# Shaping an antibody against ribosomal protein eL18

A phenylalanine on a loop is the only aromatic residue at this site on eL18, a protein of the large ribosomal subunit of *Methanosarcina mazei*. Elsewhere, helices and a short strand mix hydrophobic side chains with charged ones.

Target sequence: MGKKSLVKLTRKTNPRIVSLILTLKDRANVDSAPIWKDIAKRLEAPSRNYAAVNISKINRHTAENDVLLVPGKVLGAGLLDHPVTVAAVTFSESAVEKITEAGGKCLSVEEIMEANPKGSGIRIFR

Starting antibody Fv: VH: QVQLVQSGAEVKKPGSSVKVSCKASGYNIDYYVLSWVRQAPGQGLEYLGYIFQVADYENYNEKFKGRVTITADKSTSTAYMELSSLRSEDTAVYYCARMFYTFGGRLSIDVWGQGTMVTVSS VL: DVVMTQSPLSLPVTLGQPASISCRSSQSLVSSYGYNNLNWFQQRPGQSPRRLIYKGYFRASGVPDRFSGSGSGTDFTLKISRVEAEDVGVYYCMQNLDDPLTFGQGTKLEIK

Modelled complex:
Amino acid sequence: MGKKSLVKLTRKTNPRIVSLILTLKDRANVDSAPIWKDIAKRLEAPSRNYAAVNISKINRHTAENDVLLVPGKVLGAGLLDHPVTVAAVTFSESAVEKITEAGGKCLSVEEIMEANPKGSGIRIFR
Amino acid sequence: QVQLVQSGAEVKKPGSSVKVSCKASGYNIDYYVLSWVRQAPGQGLEYLGYIFQVADYENYNEKFKGRVTITADKSTSTAYMELSSLRSEDTAVYYCARMFYTFGGRLSIDVWGQGTMVTVSS
Amino acid sequence: DVVMTQSPLSLPVTLGQPASISCRSSQSLVSSYGYNNLNWFQQRPGQSPRRLIYKGYFRASGVPDRFSGSGSGTDFTLKISRVEAEDVGVYYCMQNLDDPLTFGQGTKLEIK
């Protein structure tokens, strides 16, 4: 558990990702919120396997004021025609512009976890 | 509620050392980067460095030329900043600050401690 | 080190009037993803700083909407649309593009 998990995580070269994975696991237990454990497991995979979600997919699959989490990167291809709150590990510049122009919000996974500790109403996109 | 509570004010002689404590509550200190920033009287804010306990990693502002040491004690949820070879220009309020990653993937400061006044006088 | 330069350093303002604070960096703060690595903090008298704005123009949680950030690259502005008594204090910009983190000198906002 502890030492073996820590050794596996230290193979990642990005201290932010290590911190995020451990925080997600702790939050899942403390707040009885299994969504964070699921996200943590996805981020333990090699970074090349993380989700990559374009604006067009977000537009097709969300309604006004939906809250979603991408365990990976949000890319800027496509159009967004309604406000959505989007959390992700990273965003392209054009993705941020399109979400903001549509009246939505961009958050990090860290930010949405602090704002919504139980993860209620958050949809996971892959 | 995330809180950072620091040790009390100190008066020191030049050439001595000071060790300021910062007790974290409301989150796991191991999992977040904790930084130290100081503010000399009538001056701006100056970054000293940080600790990332889970990766056993520290980073220091080279301006301080090895005079600063940042540590943490996991069992007490407390971080420490030690500044050695004190000079009068080290007189300042010293803050600990929690950092977290914003949506652009860069560390930013979100919670500050109340500050600790350190006075260095001959 | 990235040098951050604020102006003005002292800003007396009448209650209810707008205020504007400028911050310039010695190099572009645009990240490889196009974000601006620029933050604004407020330090009320006798208190520790608190975060107002990050990434150039995004308001932190709990910050009133009379505070707004703008600018890009090397030139940034913090605006307060209507100054209130509790806005008295010192305002700092900070870059988080490059180590070490560096701050502007601060702008002291006072009520006339």

Structures and outcomes alike were computed rather than measured, with each change judged from the predicted interface. Antibody residues are labelled heavy or light and numbered sequentially along each chain.

At the start, heavy Phe103 in CDR-H3 lay against target Phe91, Val96 and the strand from Cys106 to Ser108. CDR-H1 and CDR-H2 covered the target helix from Pro15 to Thr23. A script chose the substitutions, always building on the best design so far.

## 1. Heavy Arg106His and Asp110Ser

With heavy Arg106His and Asp110Ser, predicted affinity was higher than at the start, and both were kept. Neither CDR-H3 position made steady contact with the target before or after, so direct contacts did not explain the gain.

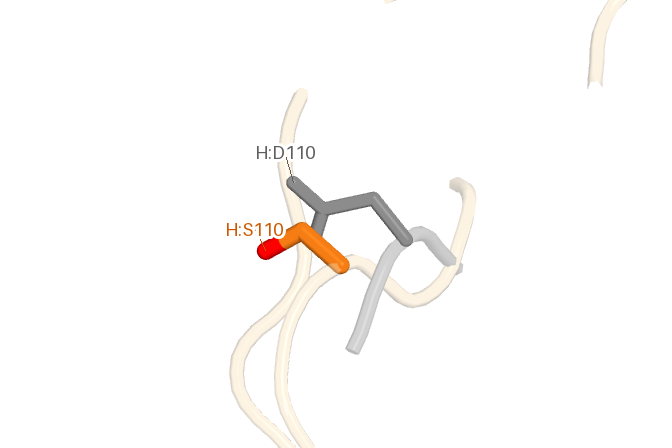
Heavy Asp110Ser, with the old side chain in gray and the new in orange; target residues, blue in close-ups, are too distant to appear here. Dashes in these pictures mark polar contacts in a single prediction; the discussion ignores those that don't recur across predictions.

## 2. Heavy Phe100Val and Tyr101Pro

Heavy Phe100Val and Tyr101Pro, both in CDR-H3, ranked worse and were dropped. The valine touched target Glu110 and Glu114, whereas the phenylalanine had covered Glu111. The proline exchanged the tyrosine's packing against target Arg16 for contact with Glu110 and a backbone hydrogen bond to Ser108. These smaller side chains may have been poor replacements for broad aromatic surfaces.

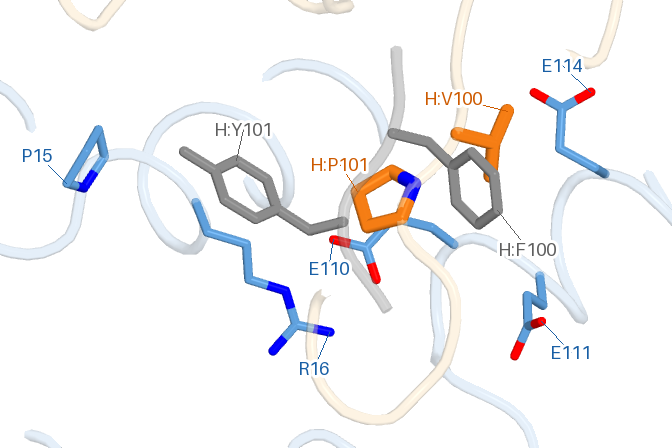
Heavy Phe100Val and Tyr101Pro with target Arg16, Glu110, Glu111 and Glu114.

## 3. Heavy Phe52Leu and Tyr101Pro

Pairing heavy Phe52Leu with Tyr101Pro decreased predicted affinity, so neither was kept. Heavy Phe52 in CDR-H2 had rested on target Pro15 and Ser19, but the leucine only grazed target Leu9. The proline again lost target Arg16. The whole antibody shifted, making the two effects hard to separate.

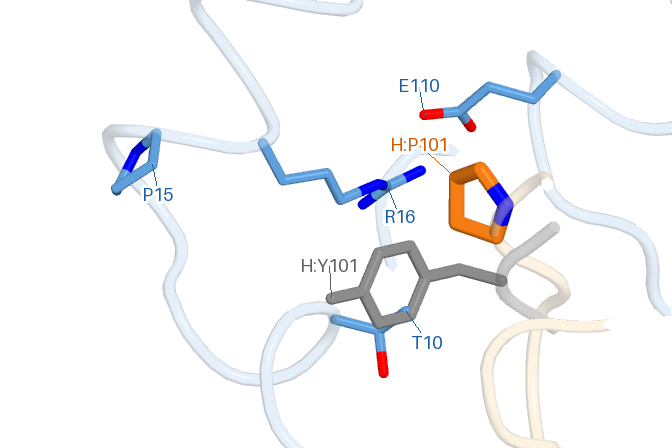
Heavy Tyr101Pro with target Thr10, Pro15, Arg16 and Glu110.

## 4. Heavy Tyr101Pro and light Phe58Ile

The design with heavy Tyr101Pro and light Phe58Ile ranked worse and was set aside. The proline once more traded target Arg16 for Ser108 and Glu110. In CDR-L2, the isoleucine scarcely reached target Leu107, where the phenylalanine had packed. Losing either ring could have been responsible.

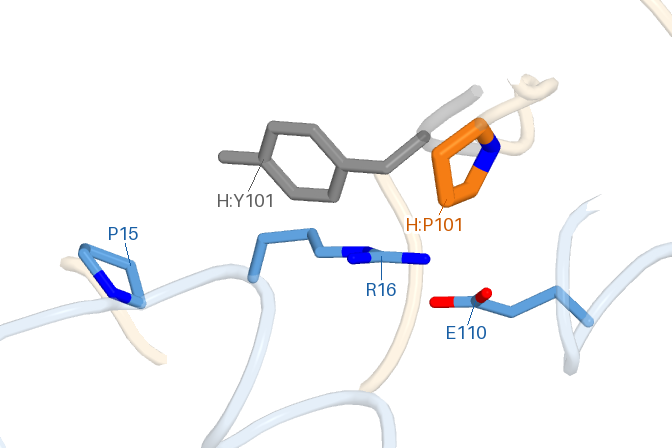
Heavy Tyr101Pro beside target Pro15, Arg16 and Glu110.

## 5. Heavy Tyr31Leu and light Phe58Ile

Heavy Tyr31Leu and light Phe58Ile gave lower predicted affinity and were discarded. In CDR-H1, leucine preserved the tyrosine's backbone hydrogen bond to target Ser19 and its packing against Leu22 and Asp26. The isoleucine met target Lys105 instead of Leu107. The cost may have arisen elsewhere: CDR-H2 lost contacts with target Pro15 and Val18, and heavy Arg98 approached the similarly charged target Arg27.

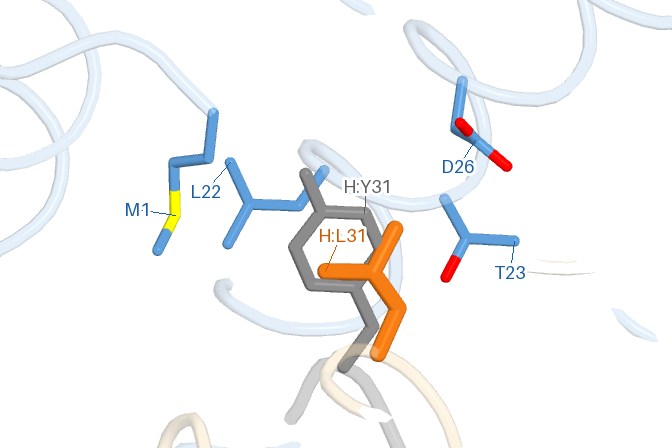
Heavy Tyr31Leu with target Leu22, Thr23 and Asp26.

## 6. Heavy Tyr31Leu and Ala55Leu

Heavy Tyr31Leu with Ala55Leu probably ranked worse, and the pair was not kept. Heavy Leu31 again held the tyrosine's contacts. Heavy Leu55 reached target Val18 as well as Pro15, which the alanine had already touched. Heavy Val54 lost its own contact with target Val18, however, so the added bulk may simply have displaced a neighbour.

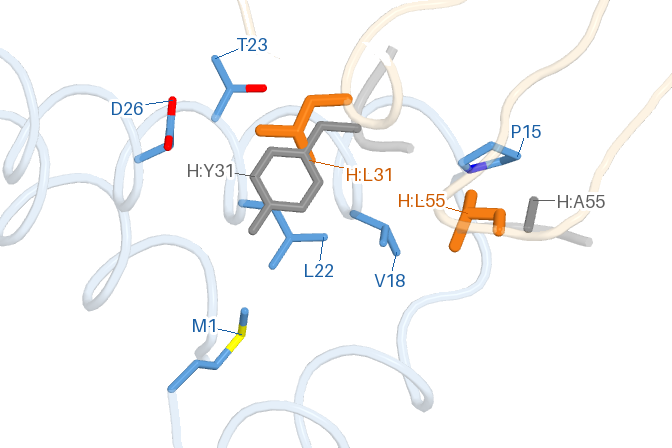
Heavy Tyr31Leu and Ala55Leu with target Pro15, Val18, Leu22 and Asp26.

## 7. Heavy Tyr31Leu and Tyr101Pro

When heavy Tyr31Leu and Tyr101Pro were combined, predicted affinity decreased and both were dropped. The leucine retained target Ser19 and Leu22 but lost Asp26, while the proline gave up target Arg16. The antibody also moved, and heavy Phe52 and Val54 lost packing along the helix, suggesting a disturbance across the heavy loops.

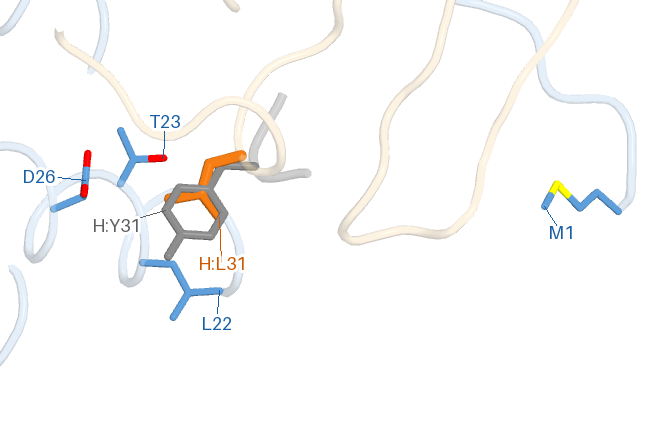
Heavy Tyr31Leu near target Met1, Leu22, Thr23 and Asp26.

## 8. Light Ser32Tyr and Lys55Met

Light Ser32Tyr and Lys55Met left predicted affinity about the same and were not adopted. The tyrosine in CDR-L1 packed against target Glu93, which the serine had only brushed. In CDR-L2, methionine gave up the lysine's salt bridge to target Glu111 and its hydrogen bond to the Cys106 backbone. Gains and losses may have cancelled.

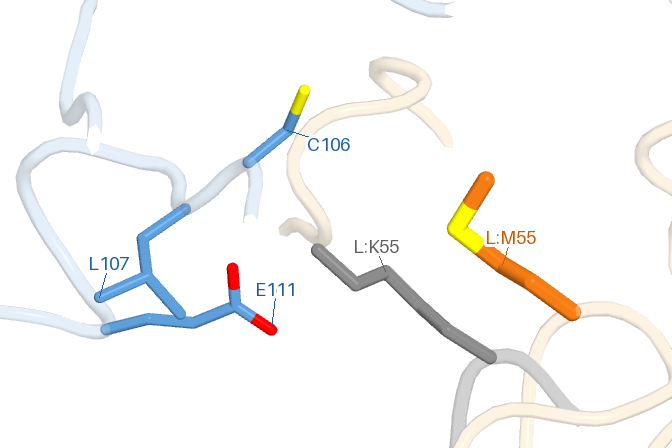
Light Lys55Met with target Cys106, Leu107 and Glu111.

## 9. Light Tyr33Ile and Tyr57Ser

Light Tyr33Ile and Tyr57Ser ranked about level with the best design so far, which stayed in place. Light Tyr33 had leaned on target Phe91, whereas isoleucine only skimmed it and Val96. Light Ser57 lost the tyrosine's faint contact with target Thr100. Neither ring seemed essential here.

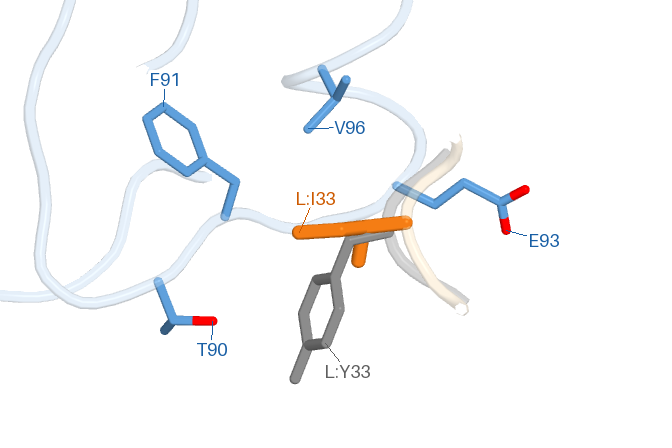
Light Tyr33Ile with target Phe91, Glu93 and Val96.

## 10. Heavy Ala55Tyr and light Ser32Arg

After heavy Ala55Tyr and light Ser32Arg, predicted affinity was lower, and neither was retained. The arginine, like the serine, hardly touched target Glu93 despite its opposite charge. The tyrosine added target Val18 to the alanine's contact with Pro15, but heavy Val54 lost that same valine. As in design 6, bulk here may have crowded the loop.

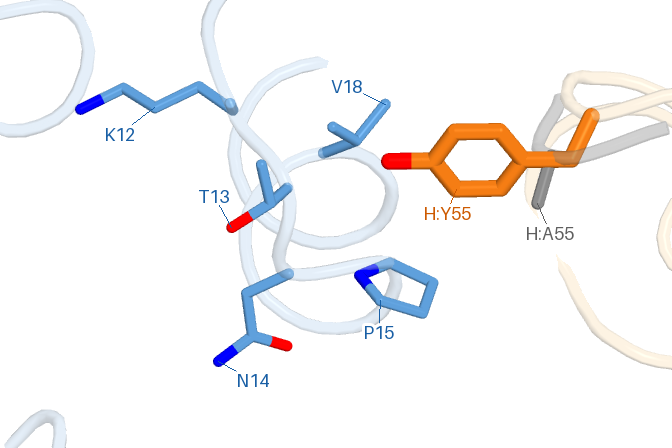
Heavy Ala55Tyr with target Asn14, Pro15 and Val18.

## 11. Heavy Tyr32Met and Arg98Leu

Heavy Tyr32Met and Arg98Leu ranked far better, and both were carried forward. Neither new side chain steadily touched the target, so the tyrosine's packing on target Thr23 and the arginine's salt bridge to target Glu114 disappeared. Meanwhile, heavy Tyr27 gained a hydrogen bond to target Arg27, and heavy Tyr31 gained one to target Asp26.

Heavy Arg98 had come close to target Arg27 in designs 2, 5 and 9. Removing its positive charge may have let CDR-H1 settle against the helix, although the methionine could also have contributed.

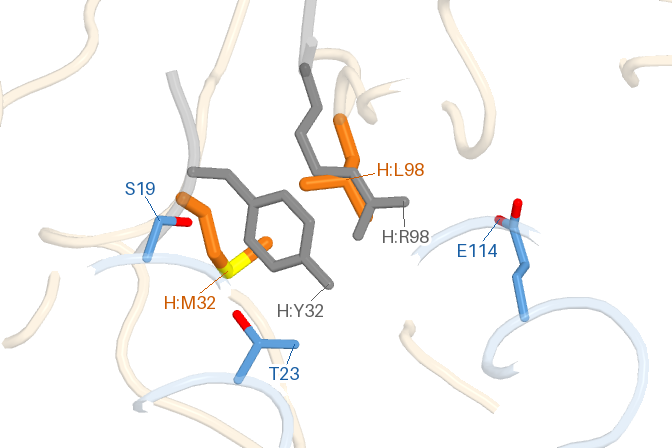
Heavy Tyr32Met and Arg98Leu with target Ser19, Thr23 and Glu114.

## 12. Heavy Phe52Leu and Thr102Gly

With heavy Phe52Leu and Thr102Gly, predicted affinity was essentially unchanged, and design 11 stood. This time leucine preserved the phenylalanine's packing on target Pro15 and Ser19, while glycine reduced the threonine's contact with target Glu111 to a graze. Leucine's apparent acceptability here suggested that the proline was the larger problem in design 3.

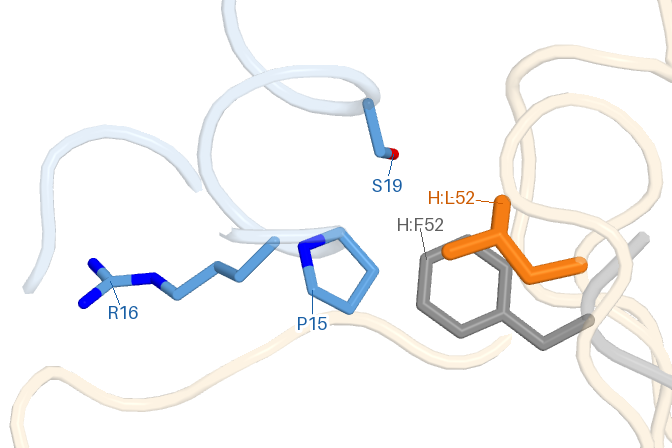
Heavy Phe52Leu with target Pro15, Arg16 and Ser19.

## 13. Heavy Phe100Lys and Phe103Met

Heavy Phe100Lys and Phe103Met decreased predicted affinity and were rejected. The lysine replaced packing on target Glu111 with a salt bridge to Glu114. The methionine still reached target Phe91, Leu107 and Ser108 but lost Val96 and Cys106, and the antibody shifted. A flexible chain may have filled this patch less well than a flat ring.

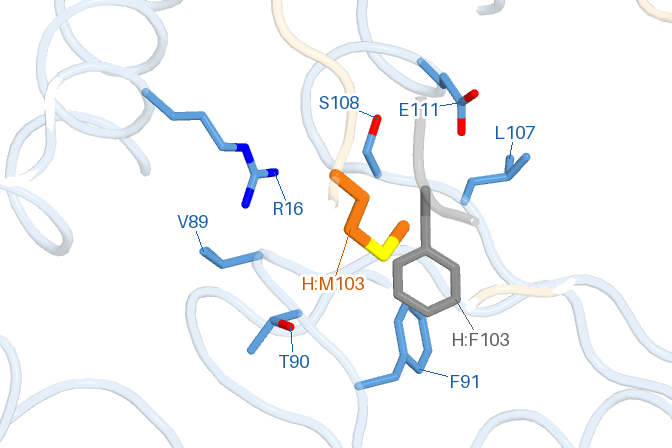
Heavy Phe103Met with target Arg16, Phe91, Leu107 and Ser108.

## 14. Heavy Tyr31Leu and Tyr101Pro

Applied to design 11, heavy Tyr31Leu and Tyr101Pro ranked far worse and were discarded. Heavy Tyr31 had hydrogen-bonded to target Asp26, which a leucine side chain cannot do, and heavy Tyr101 had packed against target Arg16 and Glu110. The altered antibody could not be placed reliably on the target, so its contacts were unknown.

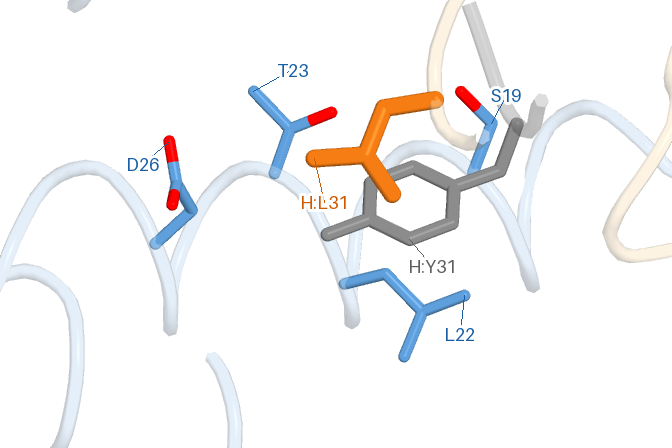
Heavy Tyr31Leu with target Ser19, Leu22, Thr23 and Asp26.

## 15. Heavy Gly26Trp and light Lys55Tyr

Heavy Gly26Trp and light Lys55Tyr increased predicted affinity slightly, and both were kept. Where glycine had just reached target Val30, tryptophan spread across Asp26, Arg27 and Val30. The tyrosine packed against and hydrogen-bonded to target Glu111, replacing the lysine's salt bridge and its bond to the target Cys106 backbone. Light Tyr54 lost its own hold on that glutamate, perhaps limiting the gain.

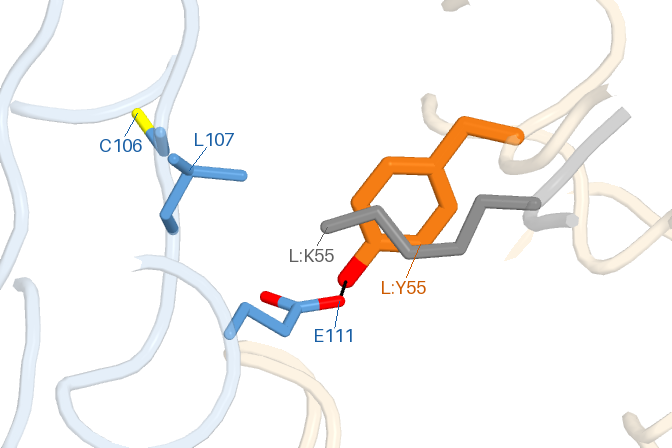
Light Lys55Tyr with target Cys106, Leu107 and Glu111.

## 16. Heavy Tyr31Glu and Phe103Arg

With heavy Tyr31Glu and Phe103Arg, predicted affinity was far lower, and both were dropped. The glutamate kept target Leu22 but lost the hydrogen bonds to Ser19 and Asp26, possibly repelled by the aspartate. The arginine formed a salt bridge with target Glu111 and bonded to the Cys106 backbone, but the phenylalanine's packing vanished and the antibody shifted. The new polar contacts apparently could not compensate.

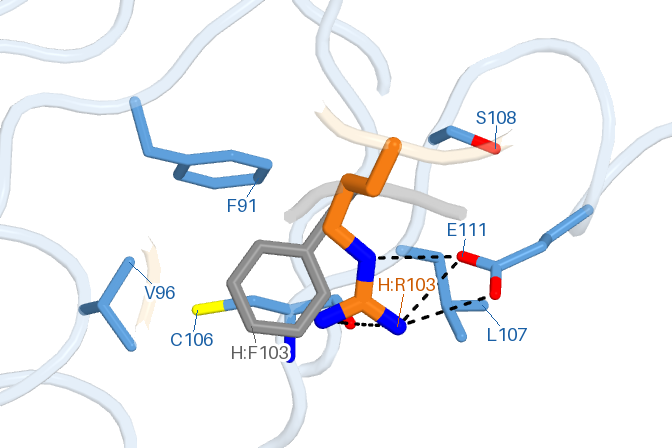
Heavy Phe103Arg with target Phe91, Val96, Cys106 and Glu111.

## What the predictions favor

Design 15 was the best overall and ranked far better than the start. It carried heavy Gly26Trp, Tyr32Met, Arg98Leu, Arg106His and Asp110Ser, plus light Lys55Tyr.

Final sequence: VH: QVQLVQSGAEVKKPGSSVKVSCKASWYNIDYMVLSWVRQAPGQGLEYLGYIFQVADYENYNEKFKGRVTITADKSTSTAYMELSSLRSEDTAVYYCALMFYTFGGHLSISVWGQGTMVTVSS VL: DVVMTQSPLSLPVTLGQPASISCRSSQSLVSSYGYNNLNWFQQRPGQSPRRLIYYGYFRASGVPDRFSGSGSGTDFTLKISRVEAEDVGVYYCMQNLDDPLTFGQGTKLEIK

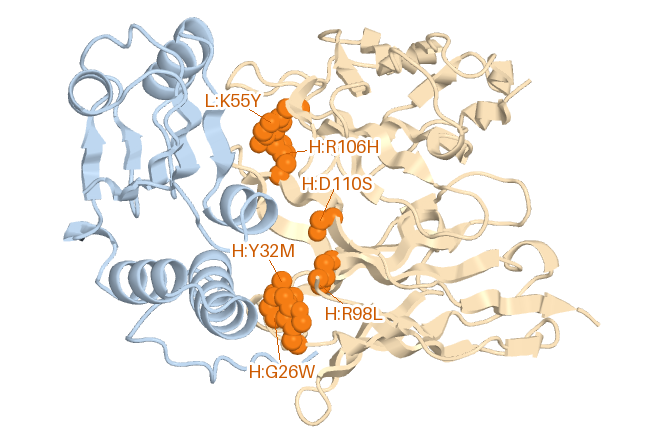
The final complex, with the target in pale blue, the antibody in pale orange and side chains that differ from the start as orange spheres.

Substitutions always came in pairs, so preferences at single positions are inferences. The predictions favor an aromatic core: heavy Phe103 on the patch around target Phe91, Val96 and Leu107, heavy Tyr101 against target Arg16, and heavy Tyr31 packing on target Leu22 while bonding to Asp26. Heavy position 52 appears to suit a hydrophobic side chain, either phenylalanine or leucine.

Around that core, they favor heavy Met32 together with uncharged Leu98 and, more mildly, heavy Trp26 over target Val30 together with light Tyr55 on target Glu111. They argue against proline at heavy 101, leucine or glutamate at heavy 31, bulk at heavy 55, and replacing the rings at heavy 100, heavy 103 or light 58, even where a salt bridge is gained in return.